Scientist: How does a small helical protein grip a surface of beta strands, where hydrophobic side chains lie among charged and polar ones? The target is a DUF4625 domain-containing protein from Flavobacteriales, and the binder has 69 residues.

Target: MKSFFKTLIIAATPILILSSCSSDDDKLDTEKPKIVLGKPTDHQAYELGSTIEVQAILTDNVELGSYKIDIHTDGDGHEHRSMTTNWDYSDTGVIEGNKEYILNKTIQIPAGDITEGHYHLGIMVIDKAGNETESYIEIVVGEDHHH

Starting binder: QLPIENMTEQQRFNVIMDETERLVEEPGVSVEEGARRLRAKAREYGFSERIVEFFLENLRKYFAEAAAQ

Modelled complex:
Amino acid sequence: MKSFFKTLIIAATPILILSSCSSDDDKLDTEKPKIVLGKPTDHQAYELGSTIEVQAILTDNVELGSYKIDIHTDGDGHEHRSMTTNWDYSDTGVIEGNKEYILNKTIQIPAGDITEGHYHLGIMVIDKAGNETESYIEIVVGEDHHH
Amino acid sequence: QLPIENMTEQQRFNVIMDETERLVEEPGVSVEEGARRLRAKAREYGFSERIVEFFLENLRKYFAEAAAQ
Repeated sequence: MKSFFKTLIIAATPILILSSCSSDDDKLDTEKPKIVLGKPTDHQAYELGSTIEVQAILTDNVELGSYKIDIHTDGDGHEHRSMTTNWDYSDTGVIEGNKEYILNKTIQIPAGDITEGHYHLGIMVIDKAGNETESYIEIVVGEDHHH
Repeated sequence: QLPIENMTEQQRFNVIMDETERLVEEPGVSVEEGARRLRAKAREYGFSERIVEFFLENLRKYFAEAAAQ
């Protein structure tokens, strides 16, 4: 009679794996992370080929995860010039084990051949629980028209 | 002027950034004296030592840039 051994094997294995962990506390009811933006200031103007200084403090009540910096044109509804292209910039980074992170970056603006005018500069931060916050400002790239 | 306990973190950050610029532009202030004043103010405004050091790095950079102009 070999049937007794079949009965003993089935019950033990899958249940232990399912009960071993899973902390709902890993995804505590966390608040969104916060962004304190110091630079650039809204509507700050830059010449082509200059640099943008991005300075911010990122915080979370539990733990930060990652950040993204994004720069793209404010819009394309205006006159399009065939000799230039829209500048796009993106940078992402992992934030290891911190409730507080200093974002301090220098970004090179191309010296030419890009669309001049208004750009959105955005910072996104995501905490370890997956909550996210974005902050956007406008910057002016290129021609210092008398605006 | 708002009392510090009623300021947001953004407002406190802005105060220290503005103070940094003011110190760099103030006649007769050395980078060493500016650093001492800024450290004290950033600590008073409740920033962590890591963020205080960031403010001081900014101050030193802006003093150096001003001297090169």

Colleague: It has to cover the hydrophobic groups without leaving the polar ones buried and unpartnered. Here the target's strands offer V36, I57 and I102, alongside K39, E53, Q55 and E100, and the binder faces them with its first and third helices and a loop. Every structure and outcome here is predicted by a model, with no binding measured. Each design carries replacements in the binder and is compared with the template, the best design so far.

Scientist: In the first helix, F13 lies against the target's V36, G38 and I57. What does F13H do?

Colleague: Computed binding goes down. Histidine keeps V36 and I57 but loses G38, although the binder's Y62 gains contact with the target's K39. A smaller, more polar ring probably covers this hydrophobic patch less well.

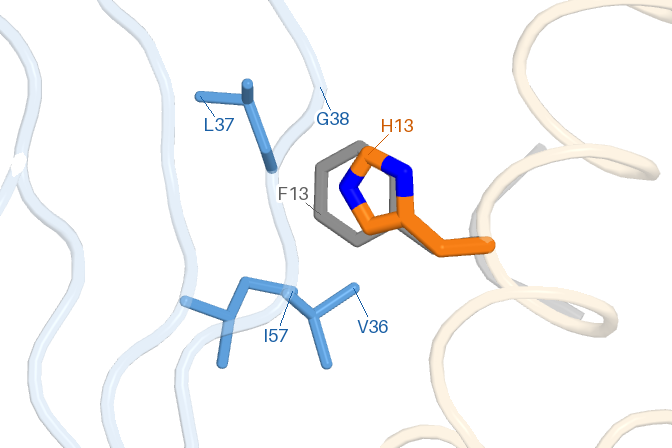
F13H beside the target's V36, L37, G38 and I57, with the old side chain gray, the new one orange and target residues blue. The close-ups each come from a single predicted structure, whose polar contacts are dashed; the text goes by what most predictions agree on, which may be fewer bonds.

Scientist: In the same helix, E9 rests on the target's V36, N14 grazes L37, and M17 meets K39. What about E9M, N14Q and M17L together?

Colleague: Computed binding goes up, and this becomes the template. M9 stays on the target's V36, Q14 brushes G38 and T41, and L17 covers both G38 and K39. The binder's F13 also extends its contacts to L37, Q55 and A56. The helix seems to seat more fully, but no single replacement can take the credit.

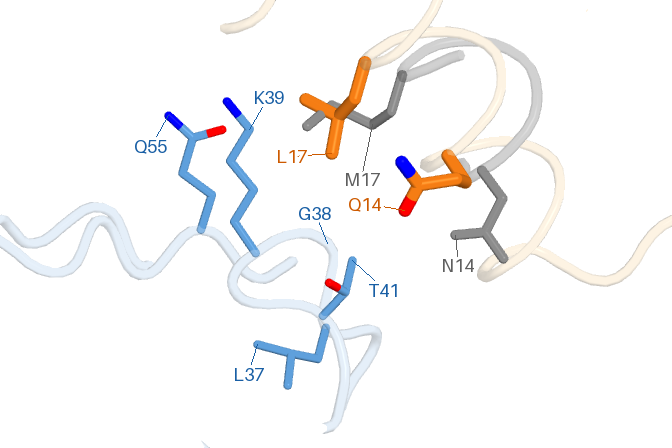
M17L and N14Q with the target's L37, G38, K39, T41 and Q55.

Scientist: T20, farther along that helix, has no lasting contact with the target. How does T20R fare?

Colleague: It is computed to be strongly unfavorable. The arginine brings a positive charge close to the target's K39, so repulsion is the likely cause.

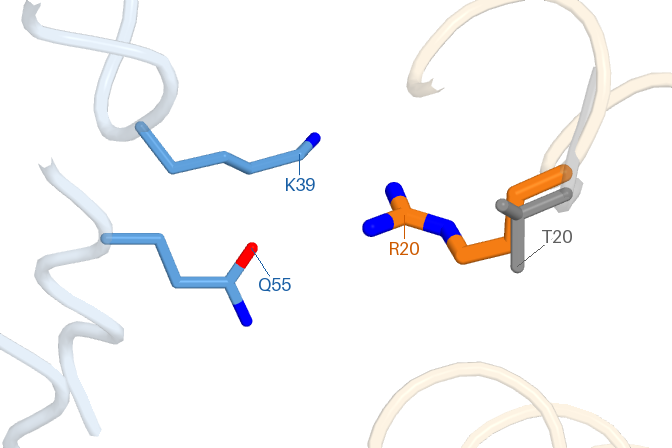
T20R near the target's K39 and Q55.

Scientist: M9 and Q10 touch the target's V36, Q10 also hydrogen bonds to the L37 backbone, and N58 in the third helix bonds to Q55. What happens with M9Y, Q10M and N58D?

Colleague: Computed binding goes down sharply, and the binder has no reliable placement. Methionine cannot reproduce glutamine's hydrogen bond, and aspartate adds a charge, but the individual effects cannot be separated.

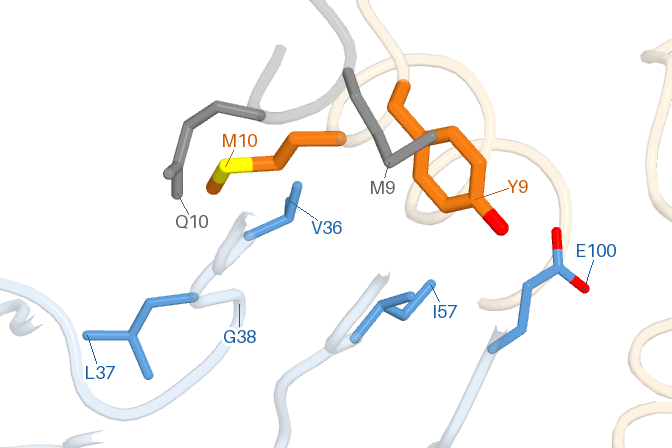
M9Y and Q10M with the target's V36, L37, G38, I57 and E100.

Scientist: Take Q10W, L17Y and F54Q. Q10 meets the target's V36 and L37, L17 covers G38 and K39, and F54 in the third helix lies across Q55, I102 and N104.

Colleague: That combination is computed to be very unfavorable, and the model cannot place it with confidence. Crowding along the first helix or the loss of a hydrophobic ring from the third could each contribute.

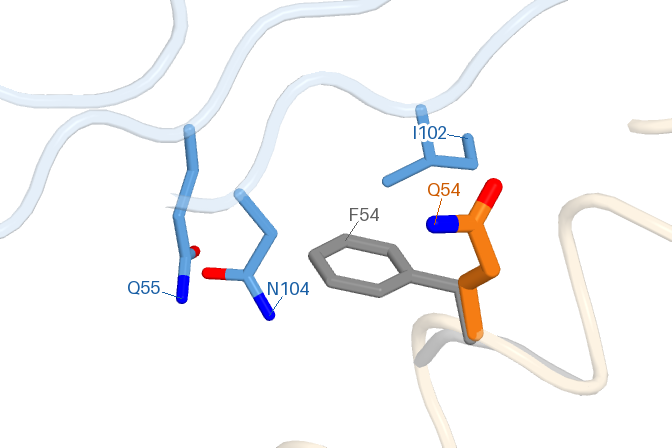
F54Q, overlaid on the template's pose, with the target's Q55, I102 and N104.

Scientist: And F54L alone, at that same contact with the target's Q55, I102 and N104?

Colleague: Computed binding goes down a long way. Leucine touches Y101 and I102 instead, and the interface rearranges. The binder's F55 meets the target's I57 and I102, its N58 switches from Q55 to N104, its Q10 leaves V36, and its I51 leaves I57. Hydrophobicity alone seems insufficient, and the broad ring may hold the helix in position.

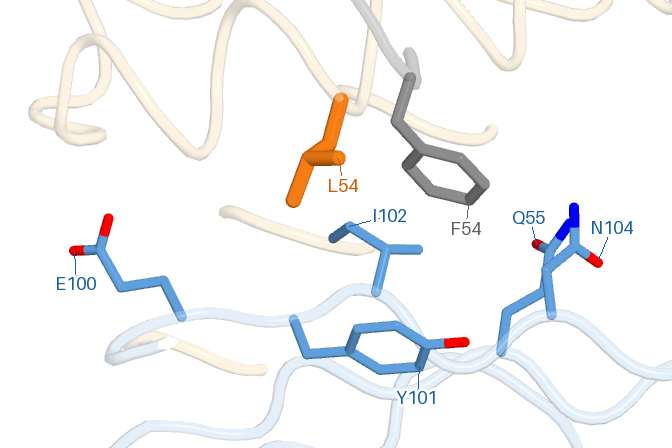
F54L with the target's Q55, E100, Y101, I102 and N104.

Scientist: F13 now spans the target's V36, L37, G38, Q55, A56 and I57. What comes of F13W?

Colleague: The replacement is computed to be unfavorable. Tryptophan reaches the same residues and the binder's R50 gains contact with I102, but its L17 comes off G38 and K39, and its F47 off I57. The larger ring may prop its neighbors away from the target.

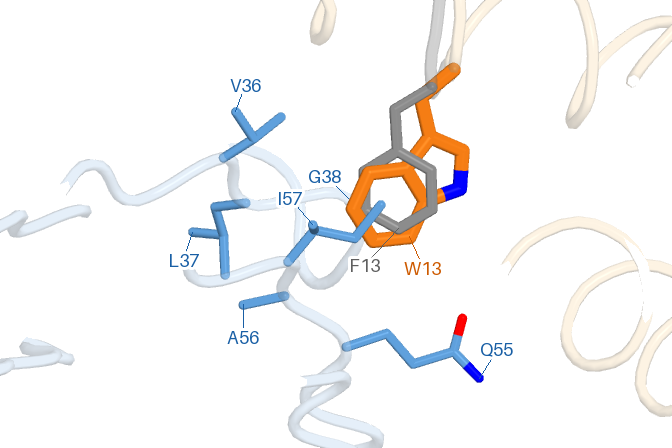
F13W with the target's V36, L37, G38, Q55, A56 and I57.

Scientist: L17 covers the target's G38 and K39. In the third helix, I51 sits against I57, E100 and I102, and K61 forms a salt bridge with E53. What about L17W, I51F and K61R?

Colleague: Computed binding goes down steeply, with no dependable pose. Each new side chain is larger than the old, so crowding is plausible, though its location is unresolved.

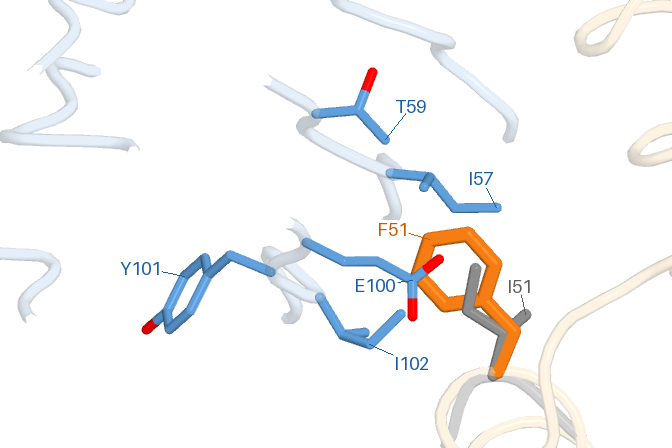
I51F, overlaid on the template's pose, with the target's I57, T59, E100, Y101 and I102.

Scientist: Y62, in the third helix, hydrogen bonds to the target's K39, E53 and Q55 and also leans on E53. Does Y62Q change things?

Colleague: Computed binding goes down. Glutamine only brushes K39, although the binder's R50 gains a hydrogen bond to the target's E100 backbone. Glutamine can form hydrogen bonds too, but presumably lacks the reach and rigid ring that position tyrosine's hydroxyl.

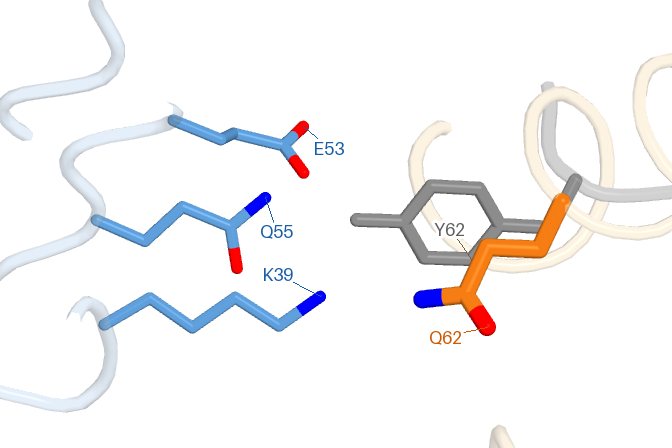
Y62Q with the target's K39, E53 and Q55.

Scientist: Consider I4P, L17M and Y62D. I4 is in a loop without stable target contact, L17 lies on the target's G38 and K39, and Y62 bonds to K39, E53 and Q55.

Colleague: Together they are computed to be strongly unfavorable. Neither P4 nor D62 holds a contact, and M17 keeps only G38. The binder's M9 picks up the target's T59, but F13 loses Q55 and A56, and F47 loses I57. Removing the tyrosine probably contributes, given Y62Q, but its share is unknown.

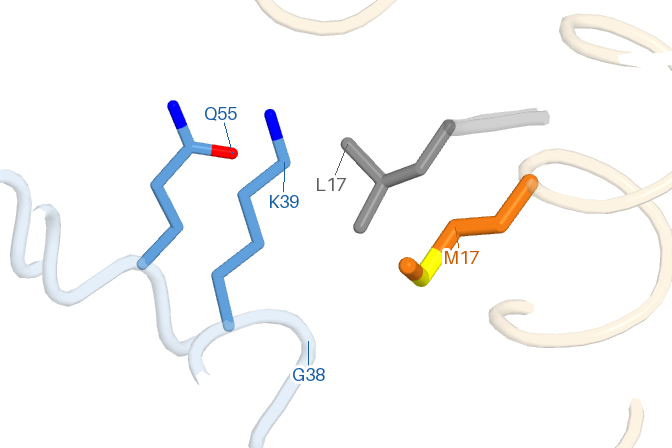
L17M with the target's G38, K39 and Q55.

Scientist: What does I51Y do where isoleucine meets the target's I57, E100 and I102?

Colleague: Computed binding goes down. Tyrosine keeps those contacts and adds a hydrogen bond to E100, but in the binder's nearby loop, F47 loses I57 and S48 loses its own bond to E100. The ring's bulk may displace that loop.

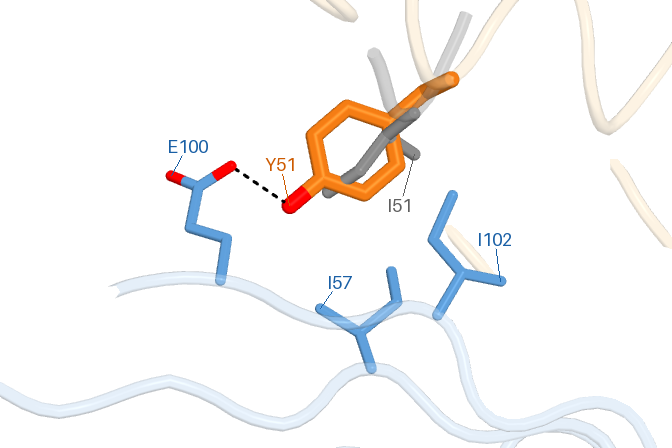
I51Y with the target's I57, E100 and I102.

Scientist: F13 covers the target's patch around V36, G38 and I57, and both F47 and I51 touch I57 too. How do F13L, F47V and I51K fare?

Colleague: They are computed to be highly unfavorable, and the binder's position becomes uncertain. Shrinking the hydrophobic side chains around I57 while introducing a charge could undo that cluster, although no one replacement is isolated.

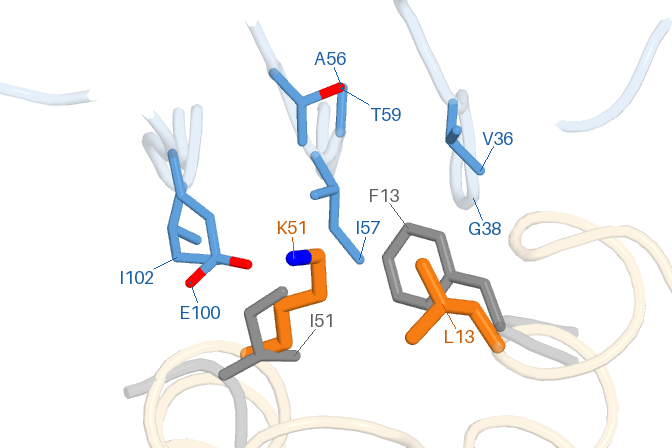
F13L and I51K, overlaid on the template's pose, with the target's V36, G38, A56, I57, T59, E100 and I102.

Scientist: And I51V, again where isoleucine meets the target's I57, E100 and I102?

Colleague: Computed binding goes up, so V51 joins M9, Q14 and L17 in the template. Valine touches the same target residues, so the contacts do not explain the gain. A tight space that suits a smaller side chain would fit both this result and I51Y.

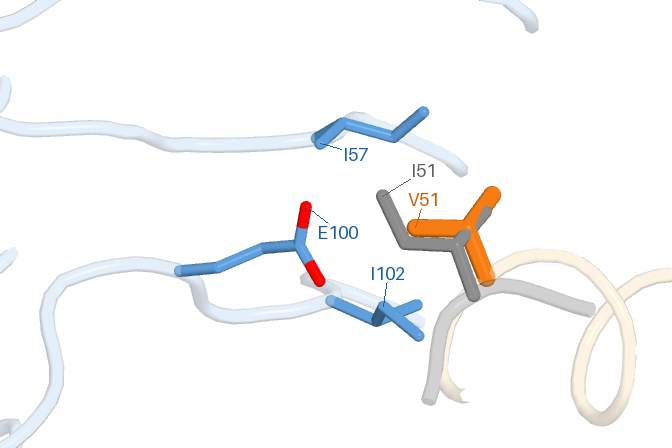
I51V with the target's I57, E100 and I102.

Scientist: With V51 in place, F13 still spans the target's V36 to G38 and Q55 to I57. What does F13W do on this template?

Colleague: Here computed binding goes down sharply. Tryptophan retains those contacts, but the binder's L17 loses G38, and its Y62 no longer leans on E53 or bonds to Q55. Again the larger ring seems to fit at its neighbors' expense.

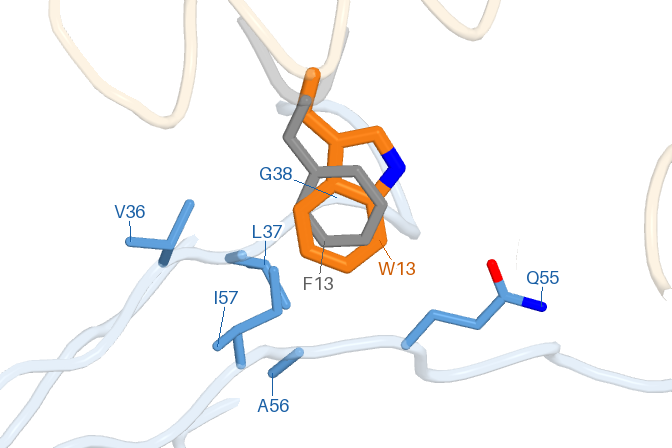
F13W in the V51 design, with the target's V36, L37, G38, Q55, A56 and I57.

Scientist: M9 touches the target's V36, L17 covers G38 and K39, and F54 lies over Q55, I102 and N104. What follows from M9I, L17R and F54V?

Colleague: The set is computed to be very unfavorable, and the binder adopts a different pose. I9 now meets the target's I102 and N104, V54 meets V36 and I57, and R17 grazes E100. The helices roughly trade partners, perhaps because the original fit needs the ring at 54 or disfavors a positive charge near K39.

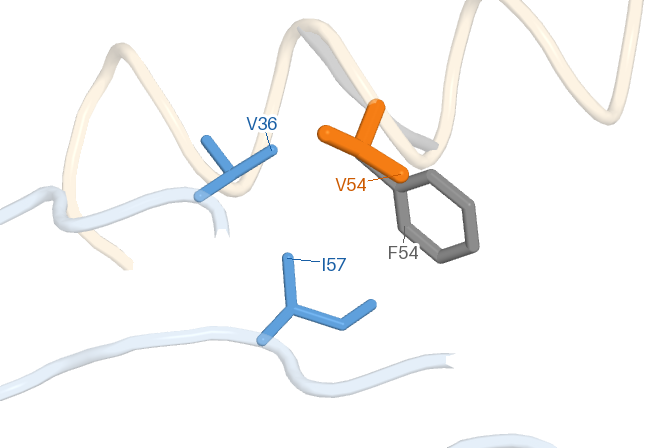
F54V with the target's V36 and I57, the old binder overlaid on the new pose.

Scientist: K61 makes the salt bridge to the target's E53. What about K61E?

Colleague: Computed binding goes down. Glutamate finds no lasting partner, and the binder's Y62 loses its hydrogen bond to the target's Q55. The salt bridge probably helps steady this end of the helix.

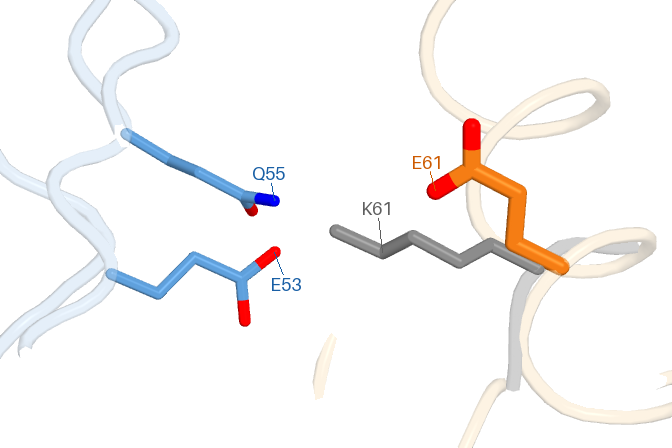
K61E with the target's E53 and Q55.

Scientist: S48, in the loop, hydrogen bonds to the target's E100. What about S48D?

Colleague: Computed binding is essentially unchanged, and the template keeps serine. The hydrogen bond gives way to a negative charge near E100, so the contacts do not explain this tolerance. A loop may leave room for the charges to stay solvated.

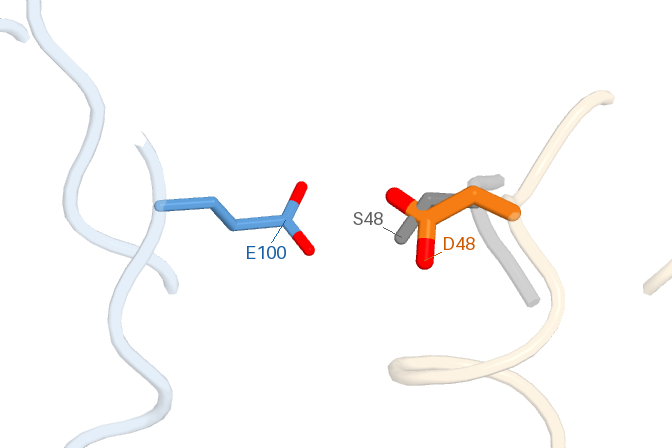
S48D beside the target's E100.

Scientist: Take F13S, L17M and R50V. F13 covers the target's patch around V36 and I57, L17 meets G38 and K39, and R50 in the third helix touches I102 and bonds to the E100 backbone.

Colleague: Computed binding goes down greatly, leaving no trustworthy pose. Serine would expose much of what phenylalanine covers, and valine cannot make arginine's hydrogen bond, but either explanation remains an inference.

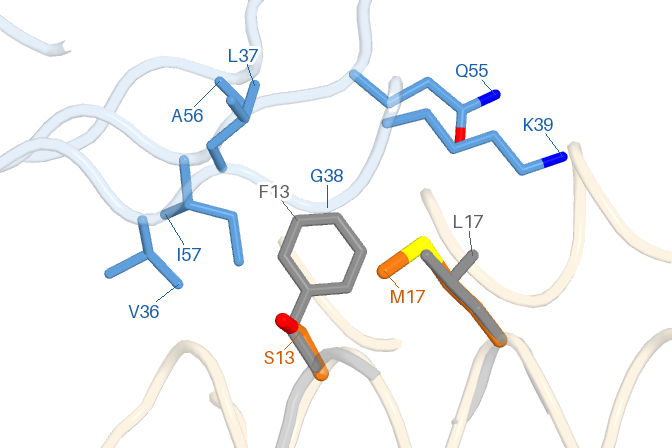
F13S and L17M, overlaid on the template's pose, with the target's V36, L37, G38, K39, Q55, A56 and I57.

Scientist: What of F13M, L17D and F54Y? F13 covers that same patch, L17 the target's G38 and K39, and F54 its Q55, I102 and N104.

Colleague: This design is computed to be strongly unfavorable, and its placement is unresolved. Aspartate might seem a partner for K39, but any such benefit fails to rescue a design that alters both phenylalanines as well. The cause cannot be narrowed further.

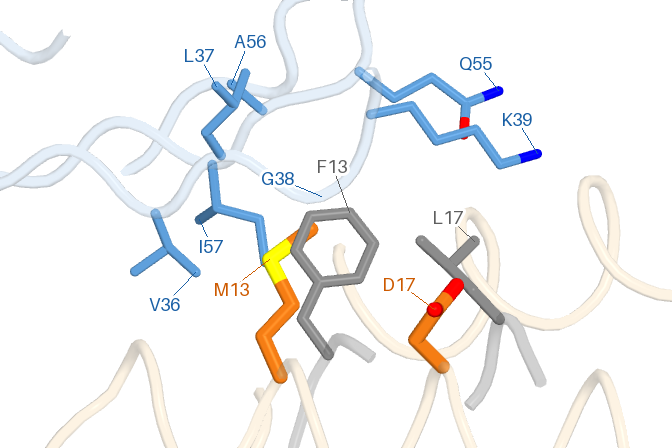
F13M and L17D with the target's V36, L37, G38, K39, Q55, A56 and I57.

Scientist: Which design comes out best overall?

Colleague: The one carrying E9M, N14Q, M17L and I51V. Its computed binding is far above the starting binder's, and its interface is predicted with confidence.

Final binder: QLPIENMTMQQRFQVILDETERLVEEPGVSVEEGARRLRAKAREYGFSERVVEFFLENLRKYFAEAAAQ

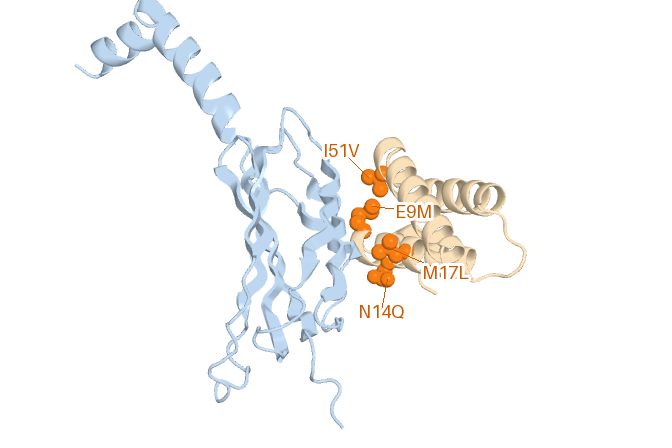
The whole final complex, with the target pale blue, the binder pale orange and side chains that differ from the start as orange spheres.

Scientist: So what does this target want from a binder?

Colleague: The predictions favor closely fitted hydrophobic side chains with polar partners beside them. The binder's F13 covers the target's strands around V36, G38 and I57, while F54 lies across Q55, I102 and N104. Phenylalanine is preferred at both over the replacements tried. A small branched residue, best valine, suits position 51 against I57 and I102, with F47 alongside. M9 and L17 extend the coverage, though their benefit appears only jointly with Q14.

On the polar side, the predictions favor tyrosine at 62 for the target's K39, E53 and Q55, and lysine at 61 for E53. The binder's R50 and N58 supply further hydrogen bonds but are never replaced alone, and position 48 accepts serine or aspartate. They disfavor a positive charge at 20 near K39, a negative charge at 61, a more polar or larger ring at 13, a smaller side chain at 54, and extra bulk at 51, even when it brings a new hydrogen bond.